Side-chain swaps in a minibinder for Rpo4

A helical tyrosine, flanked by nonpolar side chains, marks this site on the target, DNA-directed RNA polymerase subunit Rpo4. All structures and outcomes here are computed rather than measured, so every effect on binding is a prediction.

Target sequence: MPKKIVECKEATISAVKEFLEKLKESVELSPMQRVTLDYASKLAKLPSEKAEALVSKLVEEFKLSRFTAVQIANILPQTIEELRTLLVVEGRIFLTSELEKMLSIIKEFSE

Starting 90-residue binder: GNMSDVARFQSSPRGRRLLRELEAKADRAIADPDASDERLLRVIWELLEGAAEFLEEYGDDLSPEEQREAFSQGIALAQRVLKKLAAQNQ

Here is the predicted structure of the unmutated complex.
Amino acid sequence: MPKKIVECKEATISAVKEFLEKLKESVELSPMQRVTLDYASKLAKLPSEKAEALVSKLVEEFKLSRFTAVQIANILPQTIEELRTLLVVEGRIFLTSELEKMLSIIKEFSE
Amino acid sequence: GNMSDVARFQSSPRGRRLLRELEAKADRAIADPDASDERLLRVIWELLEGAAEFLEEYGDDLSPEEQREAFSQGIALAQRVLKKLAAQNQ
């Protein structure tokens, strides 16, 4: 059972990966649990600590909801248009300069 | 809607079908006042694994960004069910 999900916090892909890796240490994963771990491992671009640092920075600097910050950290948008799509749920207008700063931060954390 | 210029994972018929199926599963579990903890846990796993299964079958046709979006949707739906599970154990 995923403890990170049980804590009722929005989880990054890397948090799911870490949970399944720890579960694998104590039980044999089912075939579908193994497929899930494989995709979490393939798709997680950031270690869990770095993903959480990105989430925290986006929340602090731009006052984003944790939901949106986690979606950004999971998806890692590469263009202004992709970023705008994820920000629609925030219900406010972001300046082009703010969007450019967000992408710069995302890119920095991606490498 | 306003998202027509930024077509994503959900623009494909298969992506829309997956999302509808997973959302329906989550909604049924959330709406059931008699859902056991065991059933909710099973649904949580099924939602997460449903996204992974979709990617195993169709992921090669998606960009890495679209794959992350699909997987992130599965996580979000699983968390909606998890919130109900947490609430009924308060």

Each design in this ranked series is compared with the parent sequence, the best one up to that point.

1. How would you describe the impact of A52→T/I75→Y on binding? Prediction: Negative, most likely. Binder A52, on helix 3, rests against target V35 and T36, while binder I75, on helix 4, meets target A11, I13 and V16. Both swaps add bulk and a hydroxyl, which may crowd these largely nonpolar patches. The variant has no reliable pose, and neither swap can be blamed alone.

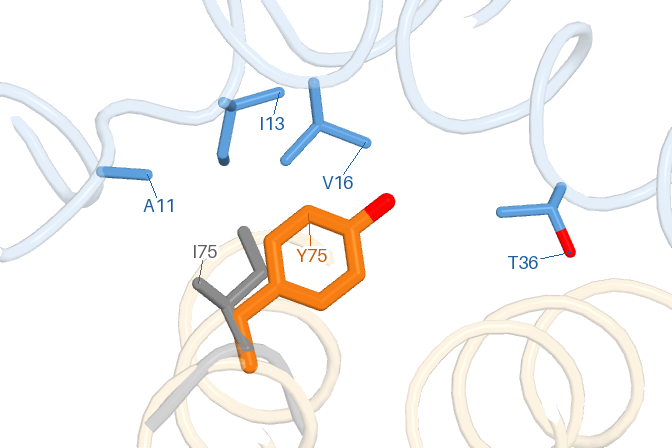
I75→Y laid onto the parent's pose near target A11, I13, V16 and T36, with the old side chain gray, the new one orange and target residues blue. Only one of the repeated predictions is pictured each time, with dashes for its possible hydrogen bonds; the text goes by what most predictions agree on, which may be fewer bonds.

2. Does binding survive F71→V intact? Prediction: No, it weakens. From helix 4, binder F71 reaches target I13, T36, Y39, A40 and L43. Valine is probably too short to fill this hydrophobic pocket, though its placement is uncertain.

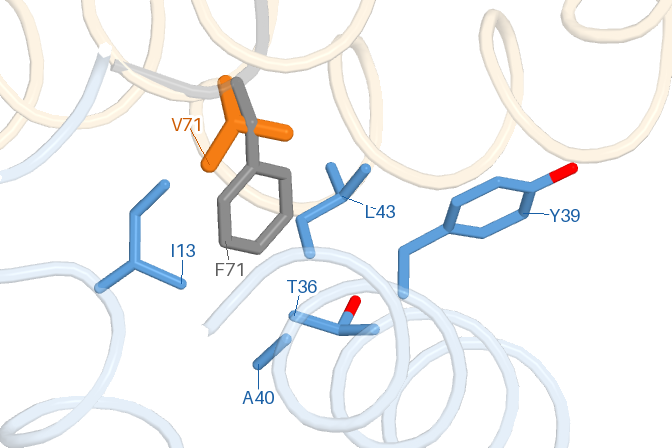
F71→V laid onto the parent's pose among target I13, T36, Y39, A40 and L43.

3. Suppose someone swaps in L55→V. Is that an upgrade for binding? Prediction: No, a downgrade. Binder L55, on helix 3, lies against target Y39 and hydrogen-bonds to it through the binder backbone. No dependable pose emerges, but the shorter valine may lose reach to the ring, and it suits helices less well.

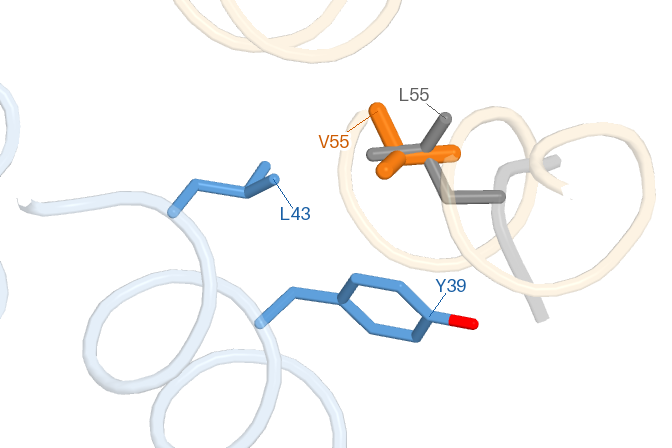
L55→V laid onto the parent's pose beside target Y39 and L43.

4. Is Q79→F expected to increase affinity for the target? Prediction: Yes, a large increase is expected. Binder Q79, on helix 4, touches target K9 and E10 and hydrogen-bonds to the K9 backbone. Phenylalanine gives up that bond but keeps both neighbors and adds target C8, while binder E53 loses target M32. A broad ring covering this loop seems worth more than the polar bond. This design becomes the parent sequence.

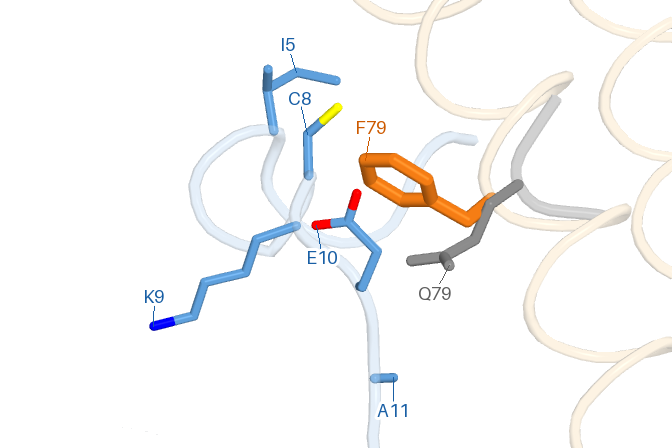
Q79→F beside target I5, C8, K9, E10 and A11.

5. What is the expected affinity change for I75→F? Prediction: A large decrease. Binder I75 nestles among target A11, I13 and V16, and with phenylalanine the binder cannot be placed confidently. Together with the tyrosine in design 1, this suggests too little room for an aromatic ring.

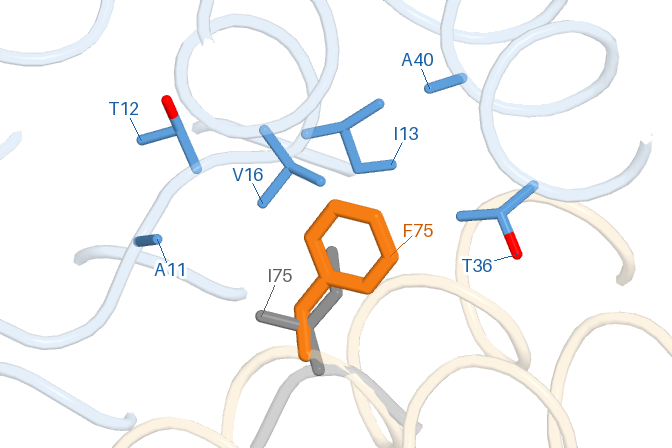
I75→F near target A11, I13, V16 and T36.

6. What would you expect if R68→V/I75→F were applied to the binder? Prediction: Expect much weaker binding, likely. Binder R68, on helix 4, stretches along target I13, L43, K45 and I75, despite sharing the lysine's positive charge. Valine removes that charge but presumably cannot span the surface. The pose is unresolved, and since I75→F is very costly alone, the effect of R68→V is unknown.

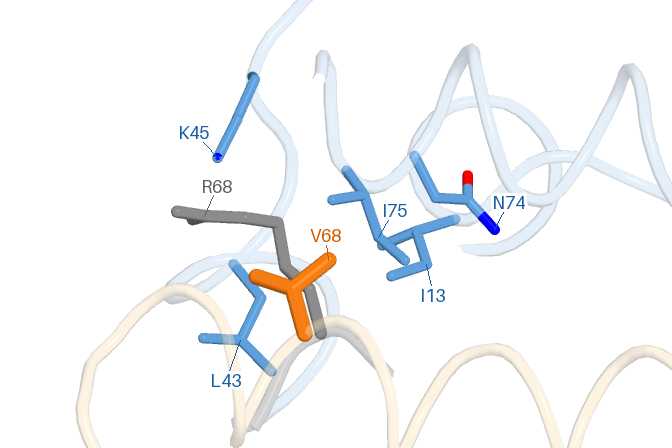
R68→V among target I13, L43, K45, N74 and I75.

7. How would you describe the impact of F71→I on binding? Prediction: Strongly negative, most likely. Isoleucine is hydrophobic and larger than valine, yet it too leaves the binder without a settled pose. The pocket around target I13, Y39 and L43 appears to need the reach or flat shape of the ring.

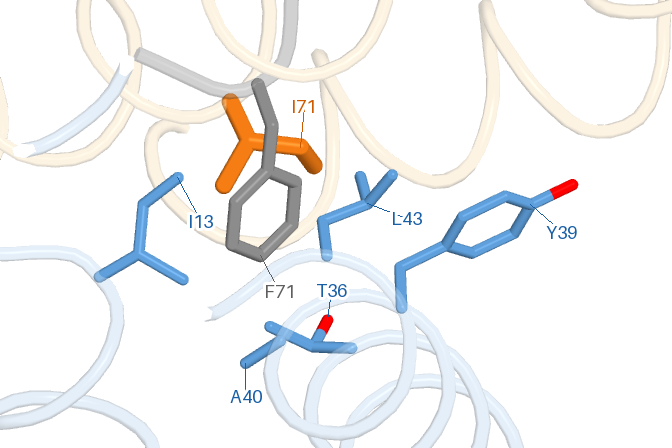
F71→I among target I13, T36, Y39, A40 and L43.

8. Does binding survive F71→L intact? Prediction: No, it weakens sharply. Leucine retains target I13, Y39, A40 and L43 but misses T36. Binder F79 also trades target C8 for A11, and binder E53 regains target M32. These modest shifts hardly explain so large a drop, though all the replacements at this position point to phenylalanine filling the pocket better.

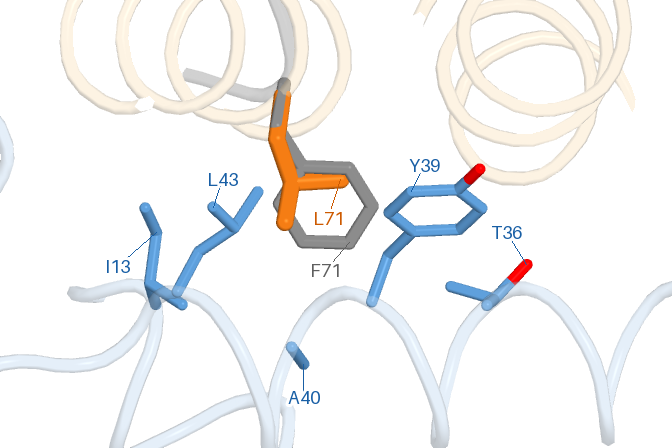
F71→L among target I13, T36, Y39, A40 and L43.

9. Suppose someone swaps in E65→I. Is that an upgrade for binding? Prediction: Yes, an upgrade. Binder E65, on helix 4, only grazes target I75, while isoleucine brushes target I75, L76 and E82. Binder R68 gains a hydrogen bond to the backbone of target I75 and loses touch with target I13. Removing a negative charge near target E82 may matter more than the light packing. The swap joins Q79→F in the parent sequence.

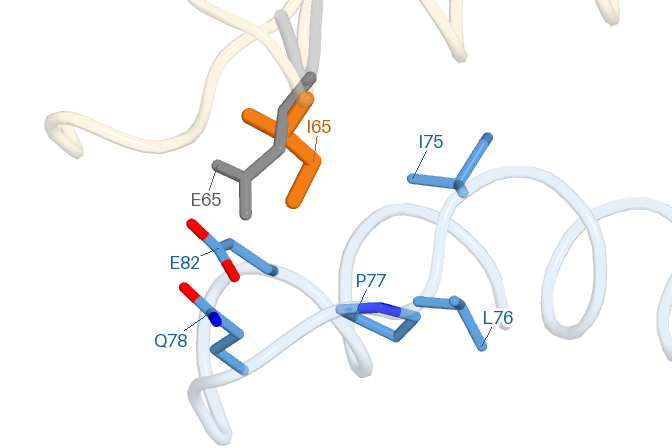
E65→I near target I75, L76, P77, Q78 and E82.

10. Is L48→K/E56→D expected to increase affinity? Prediction: No; a large decrease is expected. On helix 3, binder L48 skims target T36 and binder E56 leans on target V35. Lysine may put a charge somewhere sheltered, and aspartate is shorter and less favorable in a helix than glutamate. Without a trustworthy pose or separate swaps, the cause stays open.

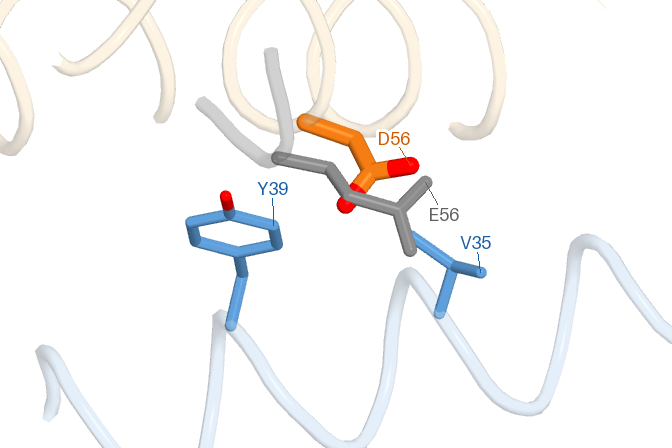
E56→D beside target V35 and Y39.

11. What is the expected affinity change for S4→Q/E69→Q? Prediction: None to speak of. In a binder loop, Q4 makes fuller contact with target E81 than serine does. On helix 4, Q69 sits against target I75 just as glutamate does. Binder G1 gains a backbone hydrogen bond to target Q78, while binder A86 loses target C8. These changes may be minor or may cancel, and neither swap is kept.

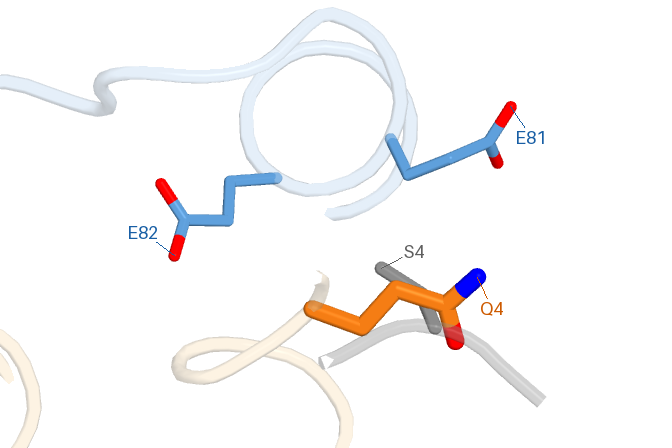
S4→Q near target E81 and E82, with the old binder laid onto the new pose.

12. What would you expect if R8→K/E49→Q were applied to the binder? Prediction: Expect roughly unchanged binding. Binder position 8, on helix 1, makes no lasting target contact either way, and position 49, on helix 3, meets target M32 with or without its charge. Binder E56 and A86 slip away from target V35 and C8, respectively, at no apparent net cost. The parent sequence stands.

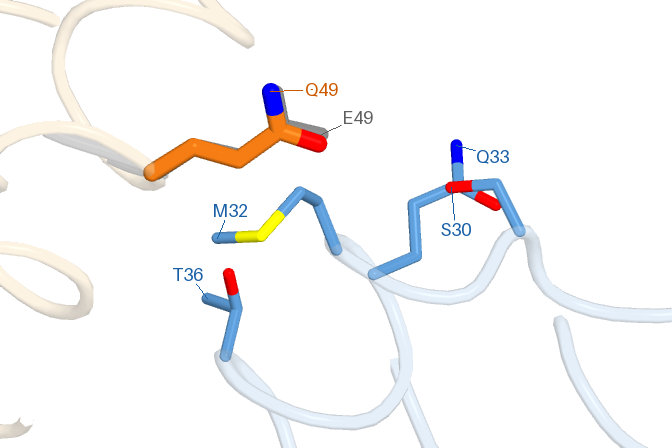
E49→Q near target S30, M32, Q33 and T36.

13. How would you describe the impact of E49→A/E69→Y on binding? Prediction: Positive, most likely. Binder A49 still touches target M32, and Y69 extends beyond target I75 to L86. Binder W45 shifts from target L23 toward M32 and T36, and binder S4 hydrogen-bonds to target T85. In exchange, binder A52 loses target T36, and L55 loses its hydrogen bond to target Y39. Less polar side chains plausibly suit these hydrophobic neighbors, though neither swap can claim the credit alone. Both enter the parent sequence.

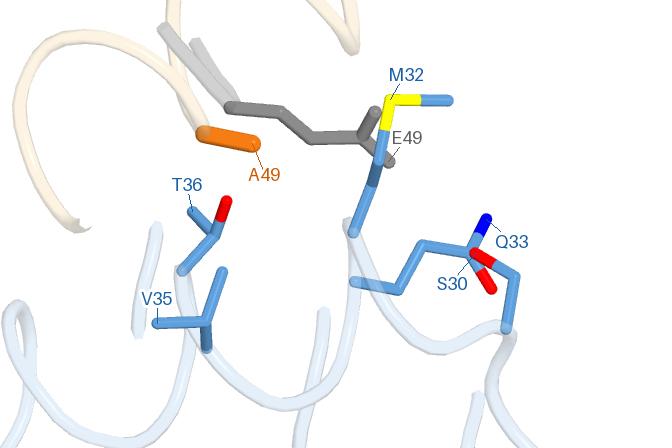
E49→A near target S30, M32, Q33, V35 and T36.

14. Does binding survive A52→V intact? Prediction: No, it weakens. Binder A52 touches target V35 and Y39, and valine adds M32 and T36. Binder E53, L55 and E56 recover earlier interactions, but W45 loses target M32 and T36. The extra bulk may nudge helix 3 out of its better fit, so added contacts need not mean improvement.

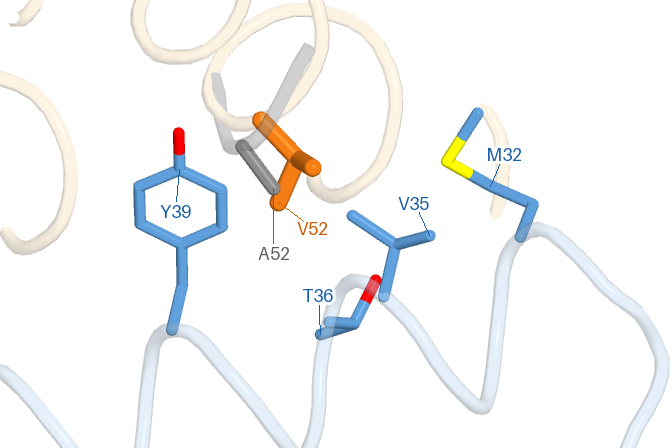
A52→V among target M32, V35, T36 and Y39.

15. Suppose someone swaps in A52→K/S72→Y. Is that an upgrade for binding? Prediction: No, a steep downgrade. Binder A52 sits close against target V35 and Y39, and S72, on helix 4, hydrogen-bonds to target Q71 and N74. Either large replacement could hold the surfaces apart, but there is no convincing pose to show which does.

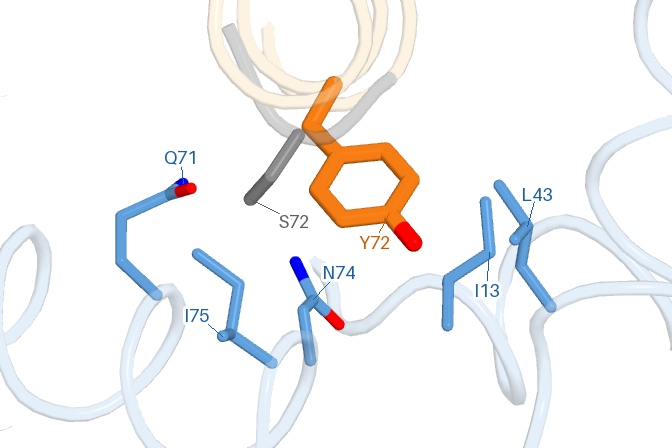
S72→Y near target I13, L43, Q71, N74 and I75.

16. Is S72→A expected to increase affinity? Prediction: No; essentially no change is expected. Alanine gives up the hydrogen bonds to target Q71 and N74 and settles against target I75. Binder I65 gains contact with target E82, while R68 loses a hydrogen bond to the backbone of target N74. Small size seems to matter more here than the hydroxyl. The swap is not kept.

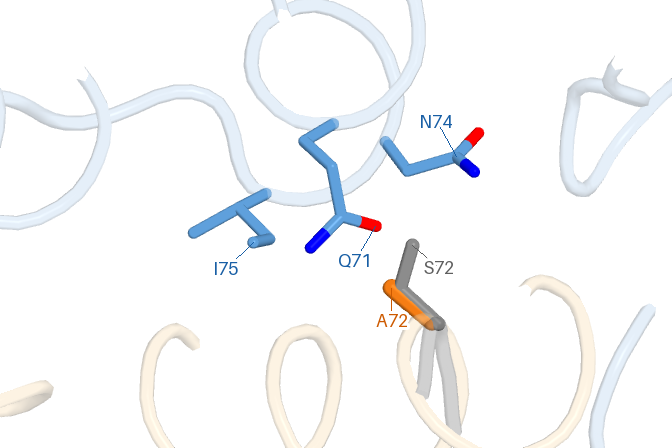
S72→A beside target Q71, N74 and I75.

The best overall is design 13, which carries E49→A/E65→I/E69→Y/Q79→F. It has a confidently modeled interface and is predicted to bind far better than the start.

Final sequence: GNMSDVARFQSSPRGRRLLRELEAKADRAIADPDASDERLLRVIWELLAGAAEFLEEYGDDLSPIEQRYAFSQGIALAFRVLKKLAAQNQ

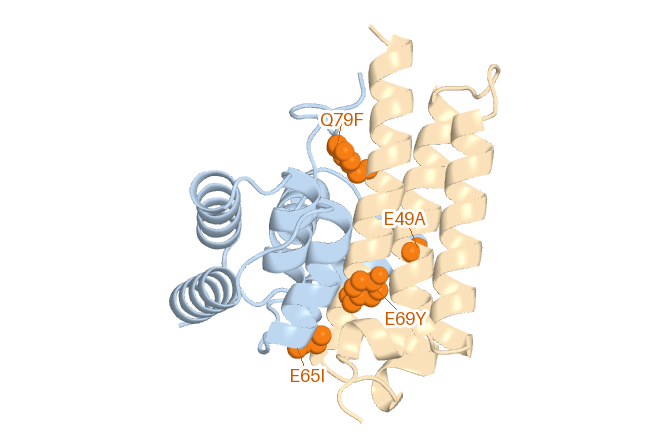
The whole final complex, with the target pale blue, the binder pale orange and side chains that differ from the start as orange spheres.

What does this target want from a binder? The predictions favor a mostly hydrophobic face on helices 3 and 4. On helix 4, they favor phenylalanine at 71 for the pocket beside target Y39, isoleucine at 75, and phenylalanine at 79 over the target's C8–E10 loop. On helix 3, they favor alanine at 52 and leucine at 55, with W45 making broad contact, although it is never varied.

Toward the edges, the predictions prefer isoleucine to glutamate at binder position 65, and alanine at 49 paired with tyrosine at 69. Serine and alanine serve about equally at 72. They disfavor aliphatic replacements at 71, aromatic rings at 75 and extra bulk at 52, as well as the pairs L48→K/E56→D and A52→K/S72→Y.